The surface this antibody Fv covered was mostly a patch of β-strands, with hydrophobic side chains across its middle and loops and arginines around its rim. It belonged to phosphoribosylformylglycinamidine synthase 1 from Alcanivorax, of which the sequence here may be a single domain.

Target: MNTRTLNRLARLEQGGGEPVVILVMRPVESPQPFRGYRVAWPGGESDYPGDDPASLKTAIRSEAAHRLPAGVFALQVRELAA

Starting design: VH: QVQLVQSGAEVKKPGASVKVSCKASGYTFTTYFINWVRQAPGQGLEWMGWIFPDEGTANYAQKVQGRVTMTADTSTSTAYMDLRSLRSDDTAVYYCARFNVWNDTPGPRALDVWGQGTTVTVSS VL: DIVMTQTPLSLSVTPGQPASISCKSSQSILPLNPWSGLYWYLQKPGQPPQLLIYEISNRASGVPDRFSGSGSGTDFTLKISRVEAEDVGIYYCMQNNNGRGTFGQGTKVEIK

Predicted complex (target, then binder):
């Protein structure tokens, strides 16, 4: 567990701060070319097409910081199908 | 079948540490949270925290914050709970349980599978 | 943390009679979602806890339909329409709002 995540969890326990977001990645059953991610937000799904998993994960976490209230959230994430 | 199998009973003295293991099988270990719950003799259930194995992120109950470390080894599908500076009131059965977050896999979104429990006795 | 208060703490029930267990939370439990919820567990003598009800009112697989959960906000109820001998044990409500769990004190159900 990294120091930044520990610090955010501690602040949340004190009743405030940014959301703590955990990306729960669906296992891929069959190999396929990466095409992006689908994220299940509390209000509905959004697609994030692209060819770089790391860049897309960073973008998703940045969006969560603006979109979600303080709290701990587990977001379901799947790879986009062909 | 989905199983959580825990390490055996431990007897410790006050001030020592204990590390309980929880080996998972029958599912993709990295995509479920592992929670730890304890139960002192004759008492109710007490949530201690969870670990998310994929990220190594953990969250602890306030009562044990600072004394507990929860980890996971994804190569062996095993979660660990390390409790330090033991006191007699840490005497309990310690359970691991997985939390299913998925709405389209078998099983409810809950602590749906529990380990058999590990008895830890702390006495002088 | 959210305190979960169960009443009663013990019940002695004639077989075939109904039972009702109340669970009150110190704060509102957020609407159901993949992360947060309200749960009921049964711990039979000598066994680990087992899931009965998740997301307030859904029965886990294999749980008889004589078990039902209801409630909202801060007030939740588990009902057993006809208590059977196999229902003996300690019942716990549990919440995990904002990724932080707490259990009620437990309700011991016995047959008289």
């Amino acid at each position: 567990m990294n120091t930044r995540t520990l610090n955010r969890l501690a602040r949340l326990e004190q009743g405030g701060g940014e959301p703590v977001v955990i990306l729960v990645m669906r296992p891929v059953e069959s190999p396929q070319p990466f095409r992006g991610y689908r994220v299940a937000w509390p209000g509905g799904e959004s697609d994030y097409p692209g060819d770089d998993p790391a860049s897309l994960k960073t973008a998703i976490r940045s969006e969560a910081a603006h979109r979600l209230p303080a709290g701990v959230f587990a977001l379901q994430v799947r790879e986009l199908a062909a | 079948q989905v199983q959580l199998v825990q390490s055996g009973a431990e007897v410790k003295k006050p001030g020592a540490s204990v590390k309980v293991s929880c080996k998972a099988s029958g599912y993709t270990f990295t995509t479920y949270f592992i929670n730890w719950v304890r139960q002192a003799p004759g008492q109710g259930l007490e949530w201690m925290g969870w670990i998310f194995p994929d990220e190594g992120t953990a969250n602890y109950a306030q009562k044990v914050q600072g004394r507990v470390t929860m980890t996971a080894d994804t190569s062996t599908s095993t979660a660990y709970m390390d409790l330090r500076s033991l006191r007699s009131d840490d005497t309990a059965v310690y359970y691991c349980a997985r939390f299913n977050v998925w709405n389209d896999t078998p099983g409810p979104r809950a602590l749906d599978v529990w380990g058999q429990g590990t008895t830890v006795t702390v006495s002088s | 943390d959210i305190v979960m208060t169960q009443t009663p703490l013990s019940l002695s029930v004639t077989p075939g009679q109904p039972a009702s267990i109340s669970c009150k939370s110190s704060q509102s439990i957020l609407p159901l979602n993949p992360w947060s919820g309200l749960y009921w567990y049964l711990q039979k003598p000598g066994q680990p806890p087992q899931l009965l009800i998740y997301e307030i009112s859904n029965r886990a697989s294999g749980v008889p339909d004589r078990f039902s959960g209801s409630g909202s906000g801060t007030d939740f109820t588990l009902k057993i329409s006809r208590v059977e001998a196999e229902d003996v044990g300690i019942y716990y409500c549990m919440q995990n709002n904002n990724g932080r769990g707490t259990f009620g004190q437990g309700t011991k159900v016995e047959i008289k």

Every structure, and every gain, loss or tie described here, came from computation rather than measurement. H: and L: mark the antibody's heavy and light chains, each numbered sequentially, and residues without a prefix are the target's.

In the starting model, H:Phe33, H:Trp50 and H:Phe52 surrounded Ile22, while H:Trp102 lay across Val24, Met25, Arg26 and Gln76. At the rim, H:Glu55 paired with Arg61, and H:Asp104 with Arg26 and Arg78. This design served as the first lead.

Trial 1 changed H:threonine 31 to tryptophan and H:glutamate 55 to aspartate, and predicted affinity stayed about level. In CDR-H1, the tryptophan rested on Pro27 as the threonine had. In CDR-H2, the shorter aspartate gave up the salt bridge to Arg61 and a hydrogen bond to the Leu23 backbone, while H:Thr57 settled against Ile22. Either those polar contacts were worth little or the new packing made up for them. Neither edit was kept.

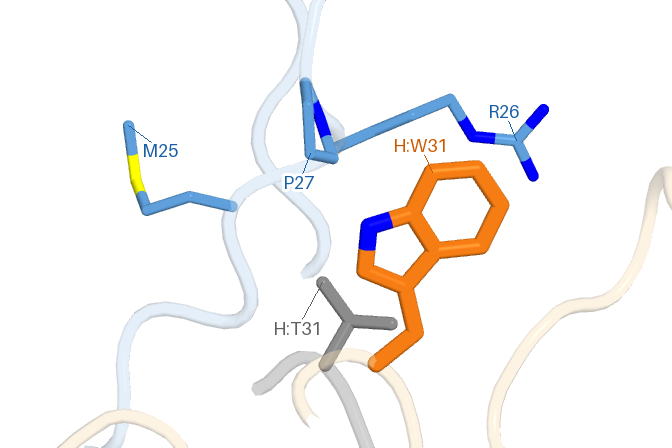
H:threonine 31 to tryptophan beside Met25, Arg26 and Pro27, with the old side chain gray, the new one orange and target residues blue. These views use one predicted model apiece and draw its polar contacts as dashes; some don't hold up in repeat predictions, and the text doesn't count them.

Trial 2 took H:aspartate 54 to phenylalanine and H:glycine 56 to asparagine. The variant was predicted to bind more weakly and was dropped. The original residues had only grazed Met25 and Met1, respectively, and the variant could not be placed reliably enough to read new contacts. Aspartate and glycine often support tight turns, so the shape of CDR-H2 may have suffered.

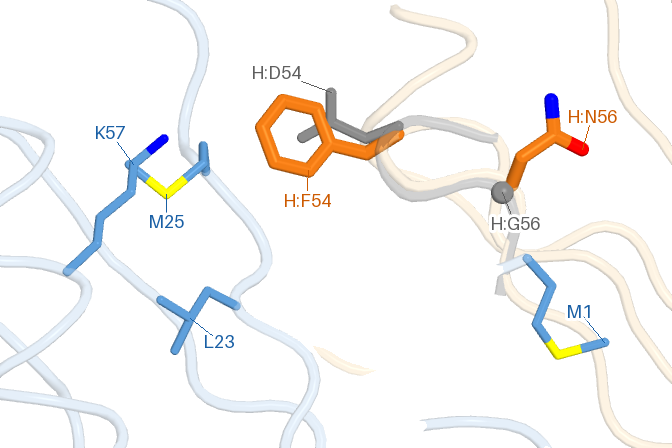
H:aspartate 54 to phenylalanine and H:glycine 56 to asparagine, overlaid on the earlier pose near Met1, Leu23, Met25 and Lys57.

With H:threonine 57 to valine and H:proline 108 to aspartate in trial 3, predicted affinity rose. The threonine had brushed Met1, Thr5 and Leu9, whereas the similarly sized but nonpolar valine packed against Arg8, whose long side chain offers some hydrophobic surface. H:Gln65 also came to rest on Glu13. Position 108, in CDR-H3, made no lasting contact in either form, though an indirect contribution remained possible. The pair went forward as the current lead.

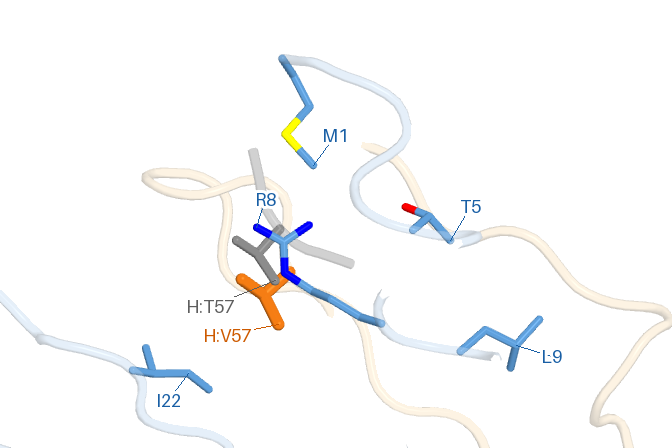
H:threonine 57 to valine, shown with Met1, Thr5, Arg8, Leu9 and Ile22.

Trial 4 combined H:tryptophan 102 to glutamine with L:asparagine 98 to leucine, and predicted affinity fell. Glutamine offered a hydrogen bond to Arg26 in place of the indole's broad packing. In CDR-L3, the asparagine had sat on Gly71 and hydrogen-bonded to the Val72 backbone, but leucine, with no polar side-chain atoms, only skimmed Val72. The pose moved, and H:Asp104 lost Arg78. Either edit could have been responsible, and both were discarded.

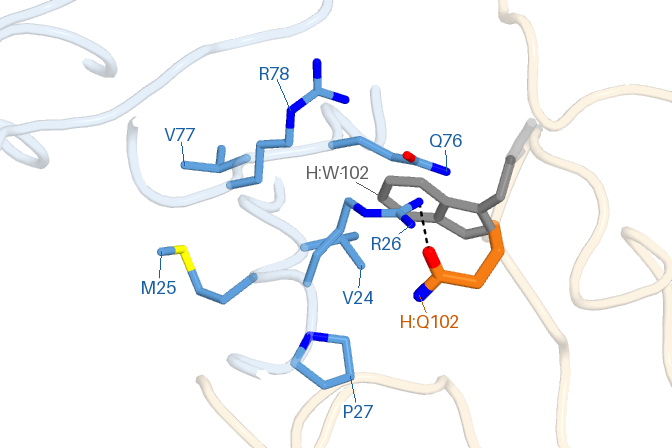
H:tryptophan 102 to glutamine, with Val24 through Pro27 and Gln76 through Arg78.

In trial 5, H:valine 101 to alanine and L:asparagine 98 to aspartate gave a design predicted to bind more weakly. Alanine preserved the backbone hydrogen bond to Gln76 but lacked the valine's reach to Val24. Aspartate, which has asparagine's shape without its side-chain hydrogen-bond donor, lost the hold on Gly71 and the Val72 backbone. The binder shifted and H:Phe33 left Ala74. The current lead stood.

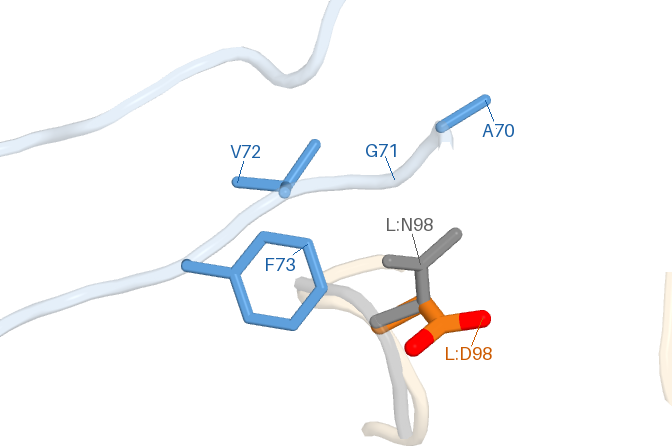
L:asparagine 98 to aspartate next to Ala70, Gly71, Val72 and Phe73.

Trial 6 made the edits H:aspartate 104 to phenylalanine and L:leucine 32 to aspartate. Predicted affinity fell sharply, and neither was retained. The phenyl ring could lean on Arg26 but could not replace the salt bridges to Arg26 and Arg78. In CDR-L1, the leucine's faint contact with Pro42 and Phe73 vanished, and L:Asn98 came off Gly71. Removing an acid from between arginines looked the likelier cause, though it was not tested alone.

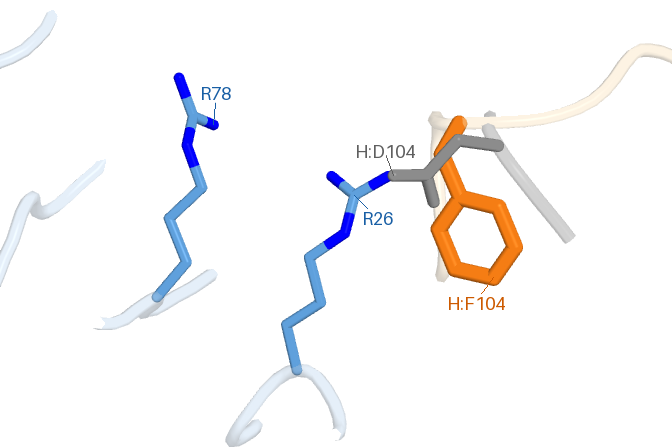
H:aspartate 104 to phenylalanine beside Arg26 and Arg78.

For trial 7, H:threonine 31 to leucine was paired with L:asparagine 98 to threonine, and the result was expected to bind more weakly. Leucine simply took over the packing on Pro27. The new threonine bonded to Val72 backbone to backbone but no longer covered Gly71, and H:Glu55 lost its bond to Leu23. This variant was also set aside. Every replacement for L:Asn98 had now accompanied a decline, always with a second edit present.

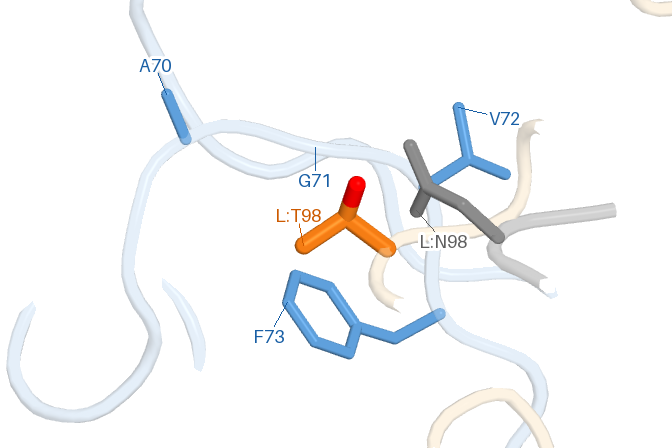
L:asparagine 98 to threonine along the stretch from Ala70 to Phe73.

Trial 8, H:glutamate 55 to tyrosine with H:tryptophan 102 to glutamine, was predicted to bind far more weakly. Tyrosine kept the contacts with Ile22 and the Leu23 backbone and added Thr5, but met Arg61 through a hydrogen bond instead of a salt bridge. Glutamine packed only against Arg26, and H:Thr31 slipped off Pro27. Since trial 1 had tolerated losing that salt bridge, the missing indole was the stronger suspect. The lead was unchanged.

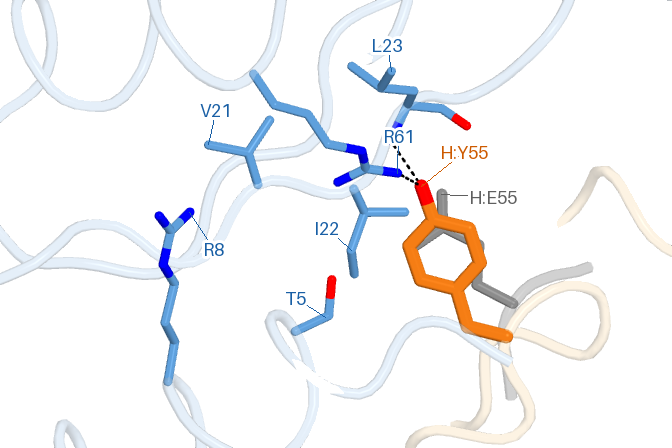
H:glutamate 55 to tyrosine among Thr5, Arg8, Val21, Ile22, Leu23 and Arg61.

Trial 9 changed H:threonine 31 to glycine and H:alanine 110 to glycine, and predicted affinity rose. Packing on Pro27 gave way to light contact with Val24, Met25 and Pro27, while position 110 had no stable contact before or after. Elsewhere, H:Val101 packed on Gln76 and the H:Asp104 backbone hydrogen-bonded to Arg26, although H:Gln65 left Glu13. Extra room or flexibility may have let CDR-H3 seat better. Both glycines entered the current lead.

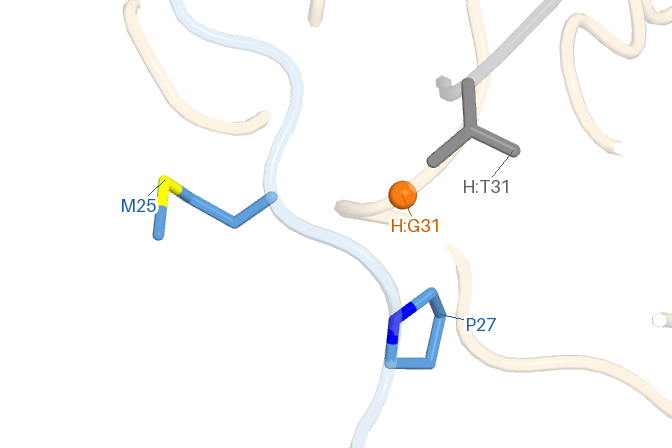
H:threonine 31 to glycine near Met25 and Pro27.

Trial 10 was a lone edit, H:tryptophan 102 to phenylalanine, and predicted affinity fell. The smaller ring still covered Val24, Arg26 and Gln76 but missed Met25 and Arg78, which the tryptophan reached in the current lead. The pose shifted and the CDR-H3 contacts gained in trial 9 disappeared. New ones, including a hydrogen bond from H:Asn103 to Gln76, did not make up the difference. The site seemed to need the indole's full breadth, and tryptophan stayed.

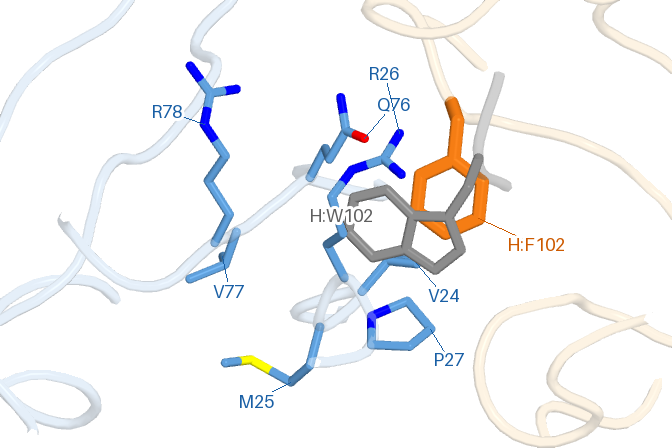
H:tryptophan 102 to phenylalanine, with Val24 through Pro27 and Gln76 through Arg78.

Trial 11 changed only H:glycine 31 to serine, and the design was predicted to bind more tightly. Where glycine had merely brushed the surface, serine packed on Pro27 and hydrogen-bonded to the Met25 backbone. A small hydroxyl side chain apparently suited this spot, although threonine had not made that bond. L:Asn33 also gained a hydrogen bond to the Val72 backbone and L:Pro34 packed on Ala74, while H:Val101 lost its packing on Gln76. This became the current lead.

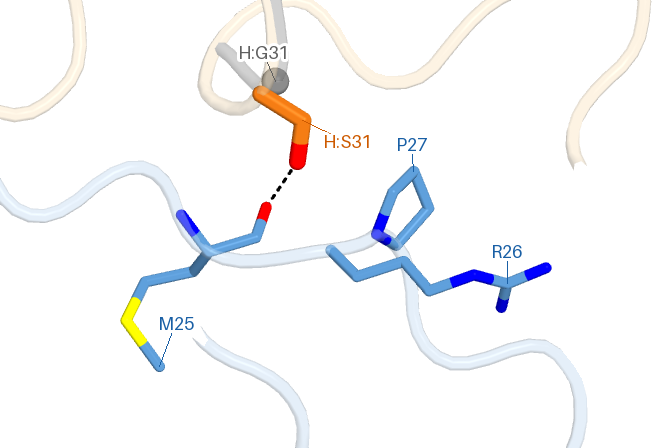
H:glycine 31 to serine beside Met25, Arg26 and Pro27.

After H:phenylalanine 52 to isoleucine and H:threonine 105 to tyrosine in trial 12, predicted affinity fell steeply. Isoleucine held Ile22 but not Val24, H:Phe33 lost Ile22 and Ala74, and H:Glu55 lost its bond to Leu23. The tyrosine looked productive, turning slight contact with Arg26 and Pro27 into packing and hydrogen-bonding to Glu29. Those gains at the rim apparently could not offset a disturbed center, and the pair was rejected.

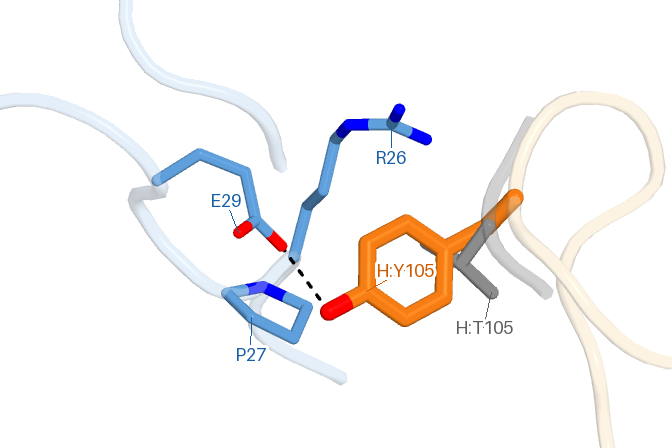
H:threonine 105 to tyrosine near Arg26, Pro27 and Glu29, with the old binder overlaid on the new pose.

Trial 13 brought H:serine 31 to isoleucine and H:threonine 105 to serine, a combination predicted to bind much more weakly. Isoleucine kept Pro27 but had no hydroxyl for the Met25 backbone, and the serine at 105 made no stable contact. H:Thr28 also left Pro27, H:Glu55 left Ile22 and H:Trp102 left Arg78. The lost hydrogen bond and added branching may have unsettled the fit, though the edits could not be separated. Neither went forward.

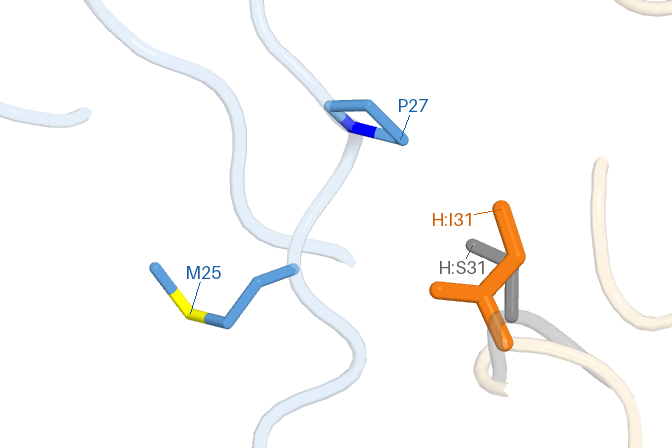
H:serine 31 to isoleucine near Met25 and Pro27, with the old binder overlaid on the new pose.

Trial 14 tried H:tyrosine 32 to histidine and L:proline 34 to glycine, with essentially no change in predicted affinity. Histidine gave up a marginal contact with Pro27, and glycine barely reached Ala74, where proline had packed on Ala74 and Gln76. L:Asn33 lost its hydrogen bonds to the Val72 and Ala74 backbone, but L:Trp35 formed one to Val72 and H:Val101 again packed on Gln76. Neighbors seemed able to compensate, and the current lead was retained.

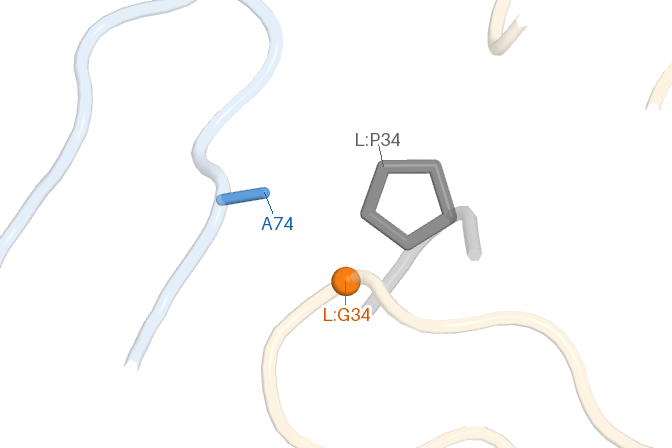
L:proline 34 to glycine beside Ala74, with the old binder overlaid on the new pose.

In trial 15, H:phenylalanine 52 to valine alone made predicted affinity fall sharply. Like isoleucine earlier, valine reached Ile22 but not Val24, and H:Phe33 and L:Pro34 both came off Ala74. The ring probably spanned Ile22 and Val24 while bracing its neighbors, which a short branched side chain could not do. The edit was dropped.

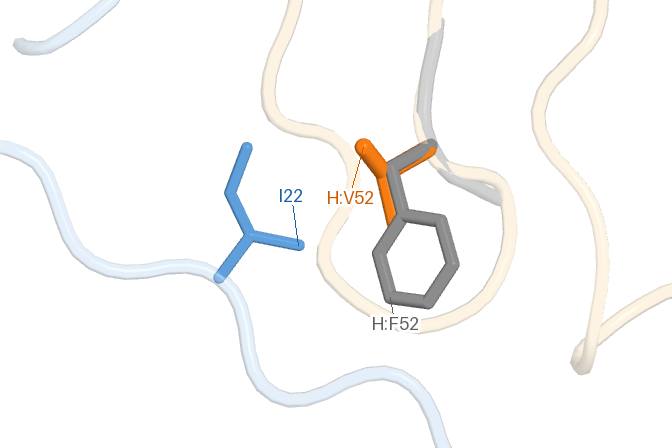
H:phenylalanine 52 to valine beside Ile22, with the old binder overlaid on the new pose.

The best design overall was the one from trial 11, carrying H:Ser31, H:Val57, H:Asp108 and H:Gly110. It was predicted to bind far more tightly than the start, with moderate confidence in the modelled interface.

Final design: VH: QVQLVQSGAEVKKPGASVKVSCKASGYTFTSYFINWVRQAPGQGLEWMGWIFPDEGVANYAQKVQGRVTMTADTSTSTAYMDLRSLRSDDTAVYYCARFNVWNDTPGDRGLDVWGQGTTVTVSS VL: DIVMTQTPLSLSVTPGQPASISCKSSQSILPLNPWSGLYWYLQKPGQPPQLLIYEISNRASGVPDRFSGSGSGTDFTLKISRVEAEDVGIYYCMQNNNGRGTFGQGTKVEIK

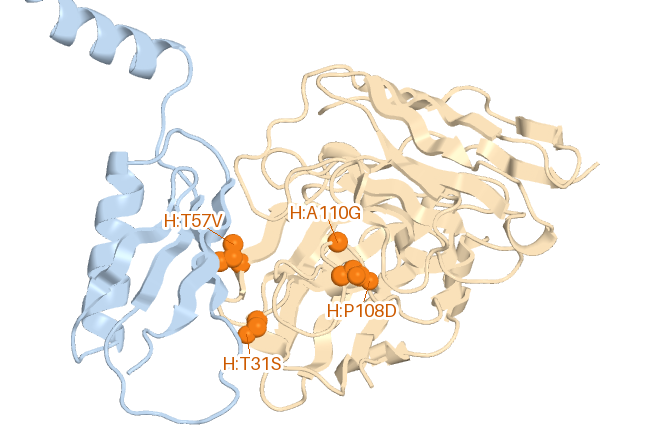
The whole final complex, with the target pale blue, the binder pale orange and side chains that differ from the start as orange spheres.

For this target, the predictions favored large aromatics over the central strands. Single edits supported H:Phe52 across Ile22 and Val24, and H:Trp102 across Val24 to Arg26, Gln76 and Arg78. H:Phe33, H:Trp50 and L:Trp35 completed the cover over Ile22, Val72 and Ala74 but were never varied. A single edit also favored serine over glycine at H:31, where a small hydroxyl reached the Met25 backbone.

With less certainty, because the edits came in pairs, the predictions favored an acid at H:104 between Arg26 and Arg78, asparagine at L:98 near Gly71 and Val72, and valine at H:57. The salt bridge to Arg61 and the proline at L:34 looked more negotiable. The changes to avoid were shrinking the central aromatics, even in exchange for new rim contacts, and probably also removing the charge at H:104 or putting leucine or isoleucine at H:31.